Scientist: A cysteine, flanked by a glycine and a second cysteine, marks a loop at the binding site of our target, an adhesin from Rummeliibacillus.

The target sequence is MKMTEQASEFFKKEMEENNYDTIRFYNLAGCCHPTLTAEFEPAEPGDKIEIVEGIQIAIEQAVVDDLKDITIGIDQSKDEVELILDGYIIPEACNCEEHEH

The starting design, an 85-residue minibinder, is SLARELRRRGGMGFFFVRMEPKALERYINSYFYILRRMRLSEEERRLVEEARREWERLRRRGRPPSREELLDVFYILAYVIKRNQ

A model of the two together, with the target as the first chain:
Amino acid sequence: MKMTEQASEFFKKEMEENNYDTIRFYNLAGCCHPTLTAEFEPAEPGDKIEIVEGIQIAIEQAVVDDLKDITIGIDQSKDEVELILDGYIIPEACNCEEHEH
Amino acid sequence: SLARELRRRGGMGFFFVRMEPKALERYINSYFYILRRMRLSEEERRLVEEARREWERLRRRGRPPSREELLDVFYILAYVIKRNQ
């Protein structure tokens, strides 16, 4: 896995300012399919550890294959920083039974 | 906003893959469905209720919600799911 220069600079700055060690990539539960998520938090047992641009990355086993050949970027154009994952295909959300009519 | 306060309380923000508003709406519905099946604390129930009120307000307004407005709802629900998965 790789990072864009913009992503690397953003993560290094945030980690230094806040004393974070690790970025963890994991699946957040979903109705039909999960949401790929990143967060500044410690690795968990069983995570794959990679060093990318000098940054410690922890990867939940469930997403290791999804991220294998991905370049991690960010979009900082808004208040919310969002991931741009070149080569990652976002699963389509399905219809859940809790729809309002 | 409540979403910003939640991110501050967690010490950092979540980073999600950039999604179109239509996809965000589908995920919001999916998240409400999942959360009904989780055992939530009183605090967590309040957060979900706040998100539901905002979601209903956005839907009633007569114009499509912006990505930013949808993200505010989305982040609250994602936060509660993370604490309970």

How do they meet?

Colleague: Every structure and verdict on binding here is computed, with nothing measured. A binder loop runs along the target's strands, hydrogen bonding to the backbones of target A38 and L83. The binder's second helix faces the loop containing target C31, and its fourth helix lies against target L28.

Scientist: The first trial is V17→P, in the binder loop. What does the valine touch?

Colleague: Target L36, L85, Y88 and I90. With proline, predicted binding is stronger, and this becomes the running best. Proline keeps only L85 and I90, so the benefit may come from restraining the loop rather than from packing.

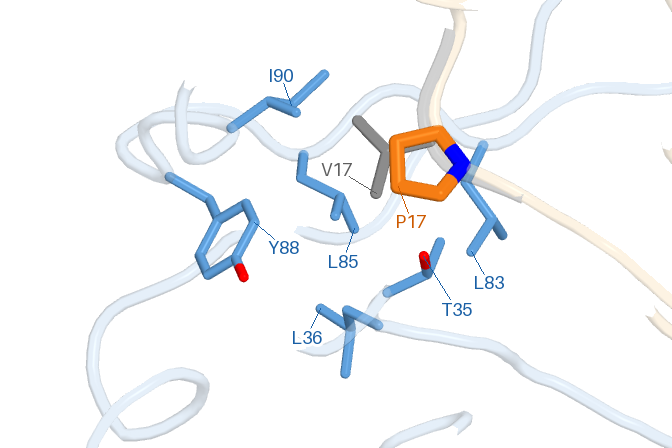
V17→P near target L36, L85, Y88 and I90, with the old side chain gray, the new one orange and target residues blue. Dashes in these pictures mark polar contacts in a single prediction; the text goes by what most predictions agree on, which may be fewer bonds.

Scientist: What about M12→R with F14→P, in the same loop?

Colleague: M12 has no stable partner at this point, and F14 rests on target E39. Predicted binding is improved, and both mutations carry forward. R12 forms a salt bridge with target E14 and touches target F40, while P14 still meets E39. Either charge pairing or a stiffer loop could be responsible.

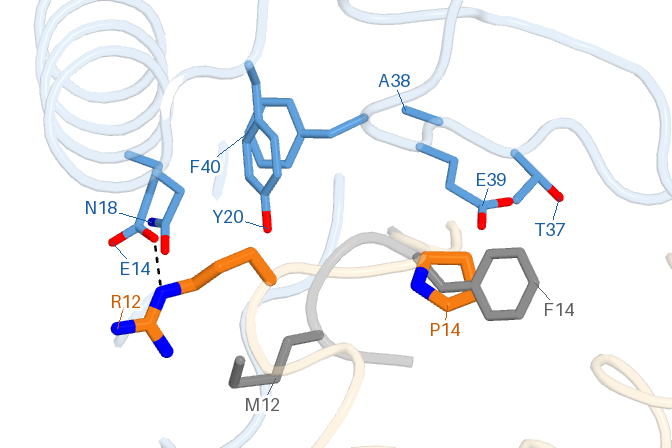
M12→R and F14→P near target E14, E39 and F40.

Scientist: Next come R7→E in the first helix and R52→N in the third.

Colleague: R7 forms a salt bridge with target E80, while R52 has no lasting contact. Predicted binding is unchanged, so the running best stays. E7 puts like charges together, although a new bridge from binder R37 to target E98 may compensate.

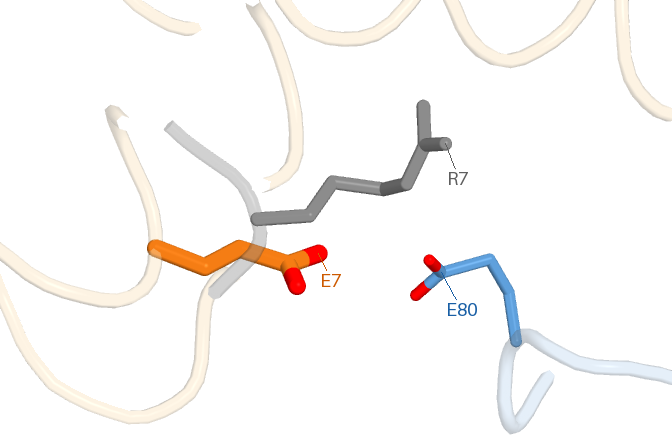
R7→E beside target E80.

Scientist: And R7→N alone, at that same bridge to target E80?

Colleague: It is predicted to be tolerated, but is not kept. Asparagine hydrogen bonds to E80 instead, suggesting that a positive charge is dispensable here.

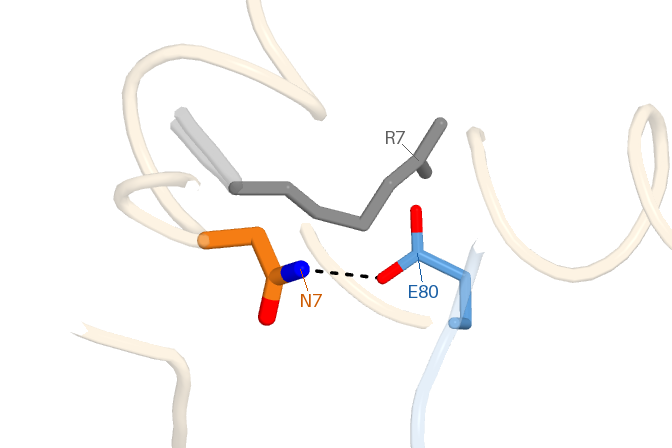
R7→N beside target E80.

Scientist: What happens with R12→A, P14→F, P17→A and N29→D together?

Colleague: R12 contacts target E14 and F40, P14 meets target E39, and P17 now touches target T35, L36, L85 and I90. N29, in the second helix, has no regular partner. Predicted binding is much weaker. The binder shifts, both alanines lose contact, and F14 takes over target F10 and F11 from binder F15. The loop probably slips out of register, though no single mutation can be blamed.

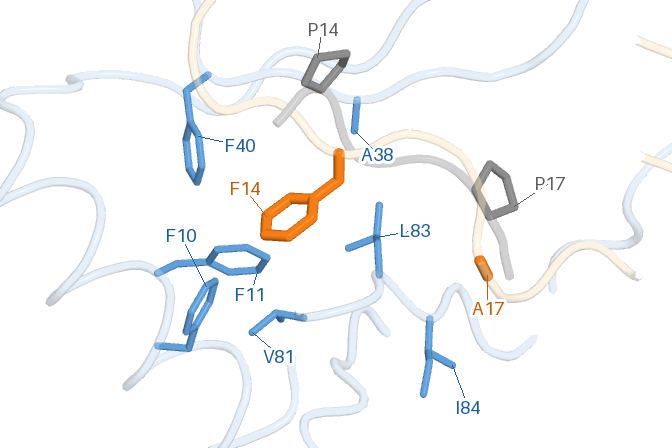
P14→F and P17→A with target F10, F11, F40 and L83.

Scientist: How does R36→Y fare, in the second helix?

Colleague: The arginine pairs with target E97. Replacing it leaves predicted binding unchanged, and the running best stands. Tyrosine lies against target H101, so the bridge seems either minor or replaceable.

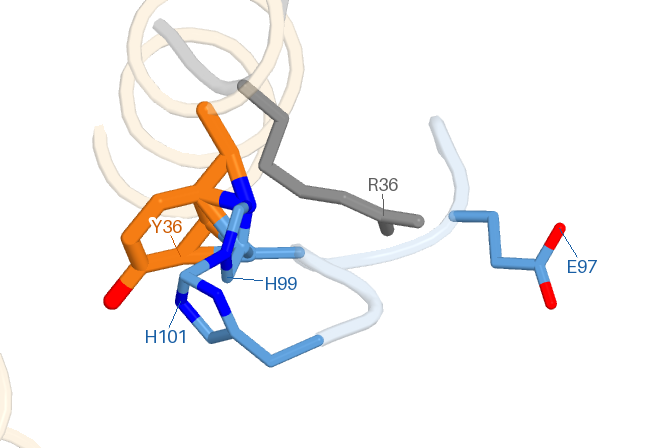
R36→Y near target E97, H99 and H101.

Scientist: Now F15→L in the loop, with R26→E in the second helix?

Colleague: F15 sits among target F10, F11, A38, F40, V81 and L83, while R26 only grazes target residues 92 to 95. The pair is predicted to be tolerated, without being adopted. Leucine loses the aromatic contacts but keeps V81, L83 and the backbone hydrogen bond to A38, which may be enough.

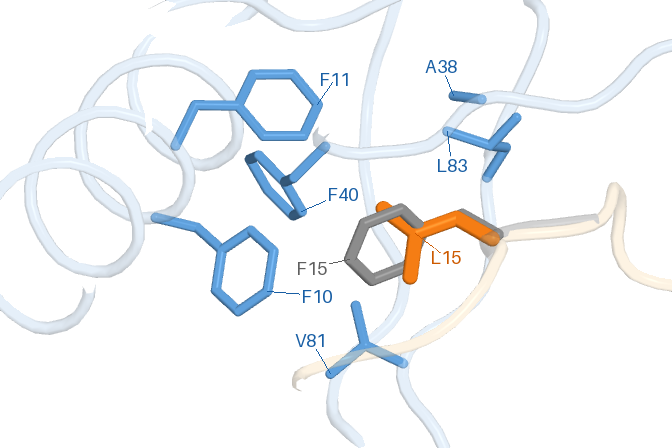
F15→L among target F10, F11, A38, F40, V81 and L83.

Scientist: What of P17→L with F74→Y?

Colleague: P17 touches target T35, L36, L85 and I90, and F74, in the fourth helix, brushes T35. Predicted binding is reduced. Leucine reaches target L83, L85 and I90, but binder F15 and F16 lose target V81 and T37, respectively. Y74 still hardly makes contact, so a disturbed loop is plausible, though the mutations are not separated.

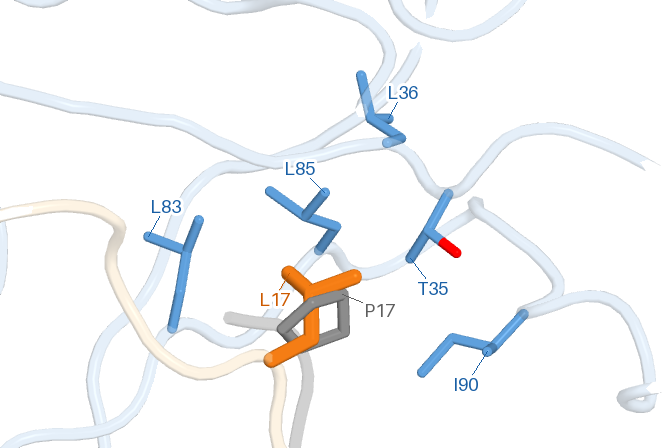
P17→L near target T35, L36, L83, L85 and I90.

Scientist: The next trial combines P17→Y, R26→Y, Y33→L and Q85→F.

Colleague: P17 and R26 start as before. Y33, in the second helix, lies against target C31, C96 and E97, and the terminal Q85 hydrogen bonds to the backbone of target N27 and A29. This set is predicted to be severely damaging. Y17 reaches target Y88 and binder Y26 bonds to target H33, but L33 retains only C96, and F85 loses the hydrogen bonds. Those losses may outweigh the gains.

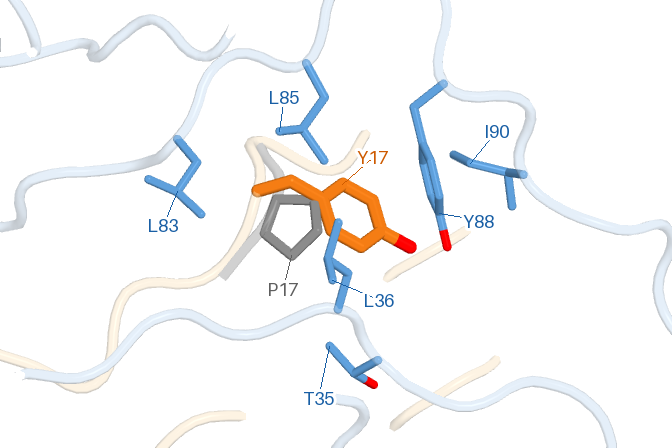
P17→Y near target L36, L85, Y88 and I90.

Scientist: And R59→V, in the third helix?

Colleague: R59 has no persistent contact in the running best. Predicted binding is unchanged, and the mutation is left behind. Valine finds no partner either, which probably explains the indifference.

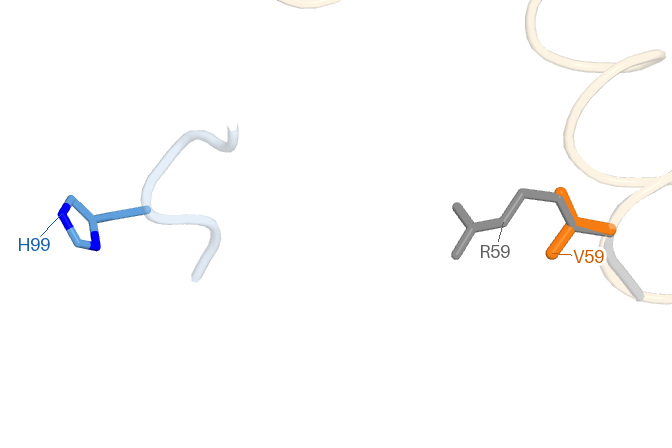
R59→V with target H99.

Scientist: What about Y31→F together with Q85→V?

Colleague: Y31, in the second helix, touches target L28 and hydrogen bonds to target T35, while Q85 bonds to the target backbone at N27 and A29. Here predicted binding is weaker. Both replacements merely skim the target. Neither side chain can hydrogen bond, a likely cause, though their shares are unknown.

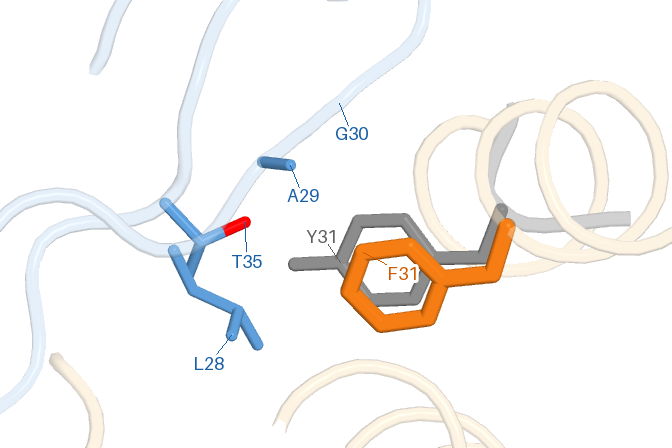
Y31→F near target L28, A29, G30 and T35.

Scientist: Then R12→W, P14→Y, R18→Y and Y33→L?

Colleague: R12 and R18, both in the loop, form salt bridges with target E14 and D75, and R18 also touches target E82 and I84. P14 meets target E39, and Y33 covers target C31, C96 and E97. Predicted binding is greatly reduced. W12 loses contact, Y18 keeps only its backbone bond to target L83, and L33 lets go of C31. Losing charge pairs on this acidic surface probably contributes.

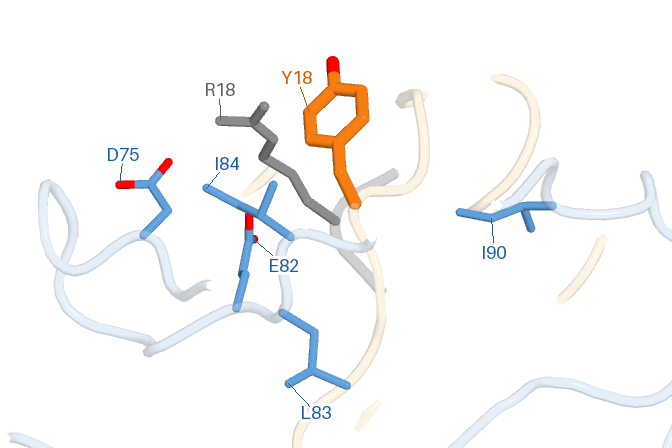
R18→Y near target D75, E82, L83 and I84.

Scientist: What does N29→E do by itself?

Colleague: N29 has no consistent target contact, and the mutation is predicted to be tolerated. Glutamate has none either, so the position seems peripheral. The running best stays.

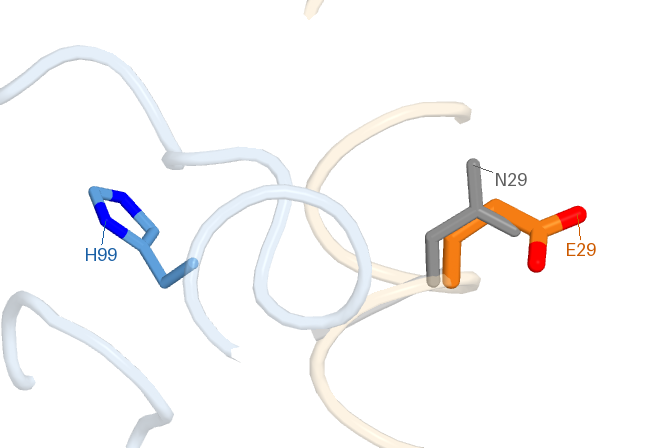
N29→E with target H99.

Scientist: Next are R12→M, P17→V, I34→A and E44→D.

Colleague: R12 pairs with target E14, and P17 sits by target T35, L36, L85 and I90. I34, in the second helix, covers target A29, G30 and C31, while E44, in the third, lacks a partner. Predicted binding is weaker. Methionine cannot form the salt bridge, valine loses T35, and alanine reaches only G30. Valine already trailed proline in the first trial, but any of these losses could matter.

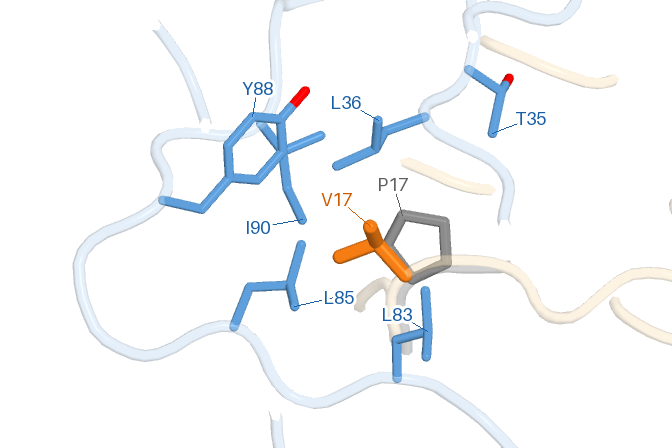
P17→V near target T35, L36, L85 and I90.

Scientist: And Y31→R alone?

Colleague: The tyrosine rests on target L28 and bonds to target T35. Arginine is predicted to be advantageous and joins the running best. It keeps a hydrogen bond to T35, adds bonds to the backbone of target L28 and A29, and touches target G30. Its long, donor-rich side chain probably suits the backbone carbonyls there.

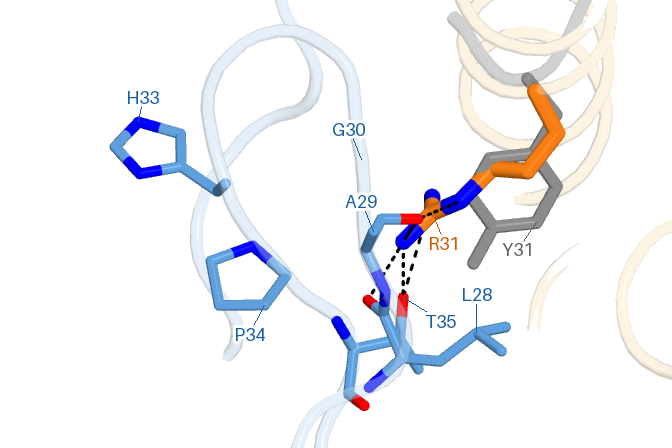
Y31→R near target L28, A29, G30 and T35.

Scientist: How about G13→K in the loop and L47→Y in the third helix?

Colleague: Neither original residue holds a target contact. Predicted binding is unchanged, so the pair is not retained. K13 bridges to target E80, but binder R12 loses some packing, perhaps cancelling any gain. Y47 has no partner.

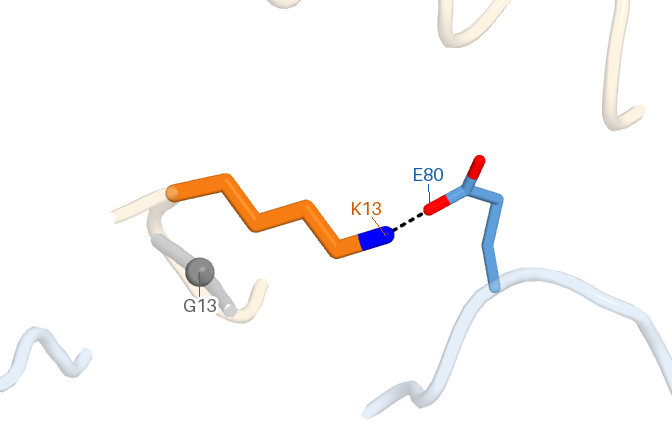
G13→K beside target E80.

Scientist: What follows from R12→A, R18→Y, R31→A and R37→N?

Colleague: R12 and R18 pair with target E14 and D75, and R31 bonds to target L28, A29 and T35. R37, in the second helix, has no firm contact. The combination is predicted to be damaging. Both salt bridges and the hydrogen bonds of R31 disappear, which likely explains the result collectively.

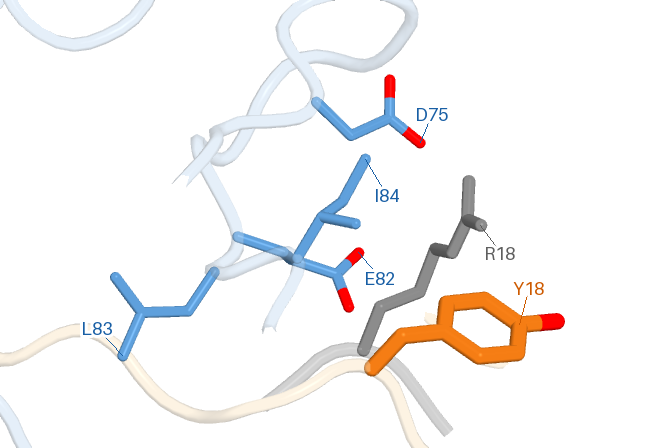
R18→Y near target D75, E82, L83 and I84.

Scientist: And F16→Y, P17→Y, S30→D and L47→Y?

Colleague: F16 touches target T37 and bonds through its backbone to target L83. P17 meets target T35, L36, L85 and I90. S30, in the second helix, bonds to the backbone of target C31, and L47 has no partner. Predicted binding is stronger, and all four carry forward. Y16 adds T35, Y17 lies against target L85, Y88 and I90, and D30 bonds to the backbone of target C31, C32 and H33. A carboxylate gathering that loop's amide groups is an attractive explanation, but no trial isolates it. Binder R18 also switches its bridge from target D75 to E82.

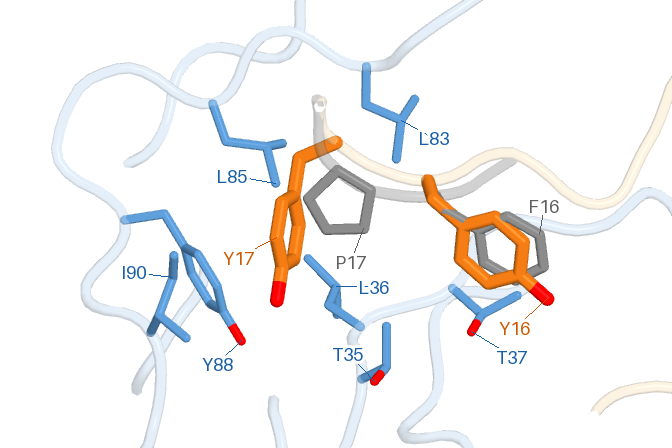
F16→Y and P17→Y near target T35, T37, L83, L85, Y88 and I90.

Scientist: Which design is best overall?

Colleague: That one, with predicted binding much stronger than at the start and a confidently modelled interface. It carries M12→R, F14→P, F16→Y, V17→Y, S30→D, Y31→R and L47→Y.

Its sequence is SLARELRRRGGRGPFYYRMEPKALERYINDRFYILRRMRLSEEERRYVEEARREWERLRRRGRPPSREELLDVFYILAYVIKRNQ

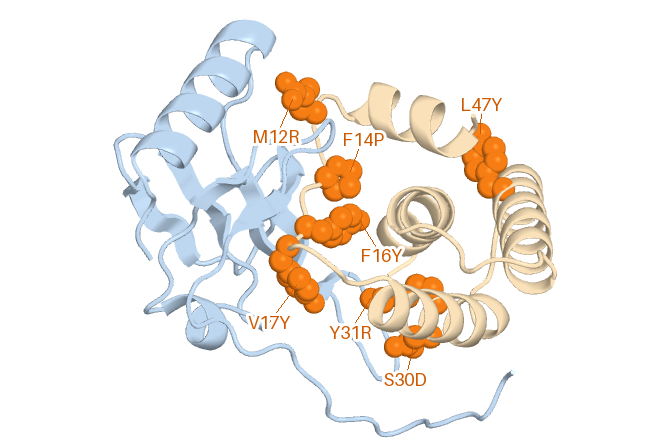
The final complex, with the target pale blue, the binder pale orange and side chains that differ from the start as orange spheres.

Scientist: So what does this target want from a binder?

Colleague: The predictions favor hydrogen bonds to the target backbone in and beside its cysteine loop. Arginine at binder position 31 has the clearest support, while aspartate at 30 and glutamine at 85 are supported only by combined mutations, as is bulky packing from binder Y33 and I34.

Along the target's strands, they favor a binder loop with backbone bonds from positions 15 and 16, a hydrophobic side chain at 15, proline at 14, and arginines at 12 and 18 facing acidic residues. Position 17 appears to depend on context: proline beats valine, and tyrosine occurs in both a much weaker predicted binder and the best one.

Binder positions 7, 29, 36 and 59 accept the single mutations tried. The predictions argue against stripping the hydrogen-bonding side chains at 31 and 85, or replacing the loop's arginines and prolines several at a time.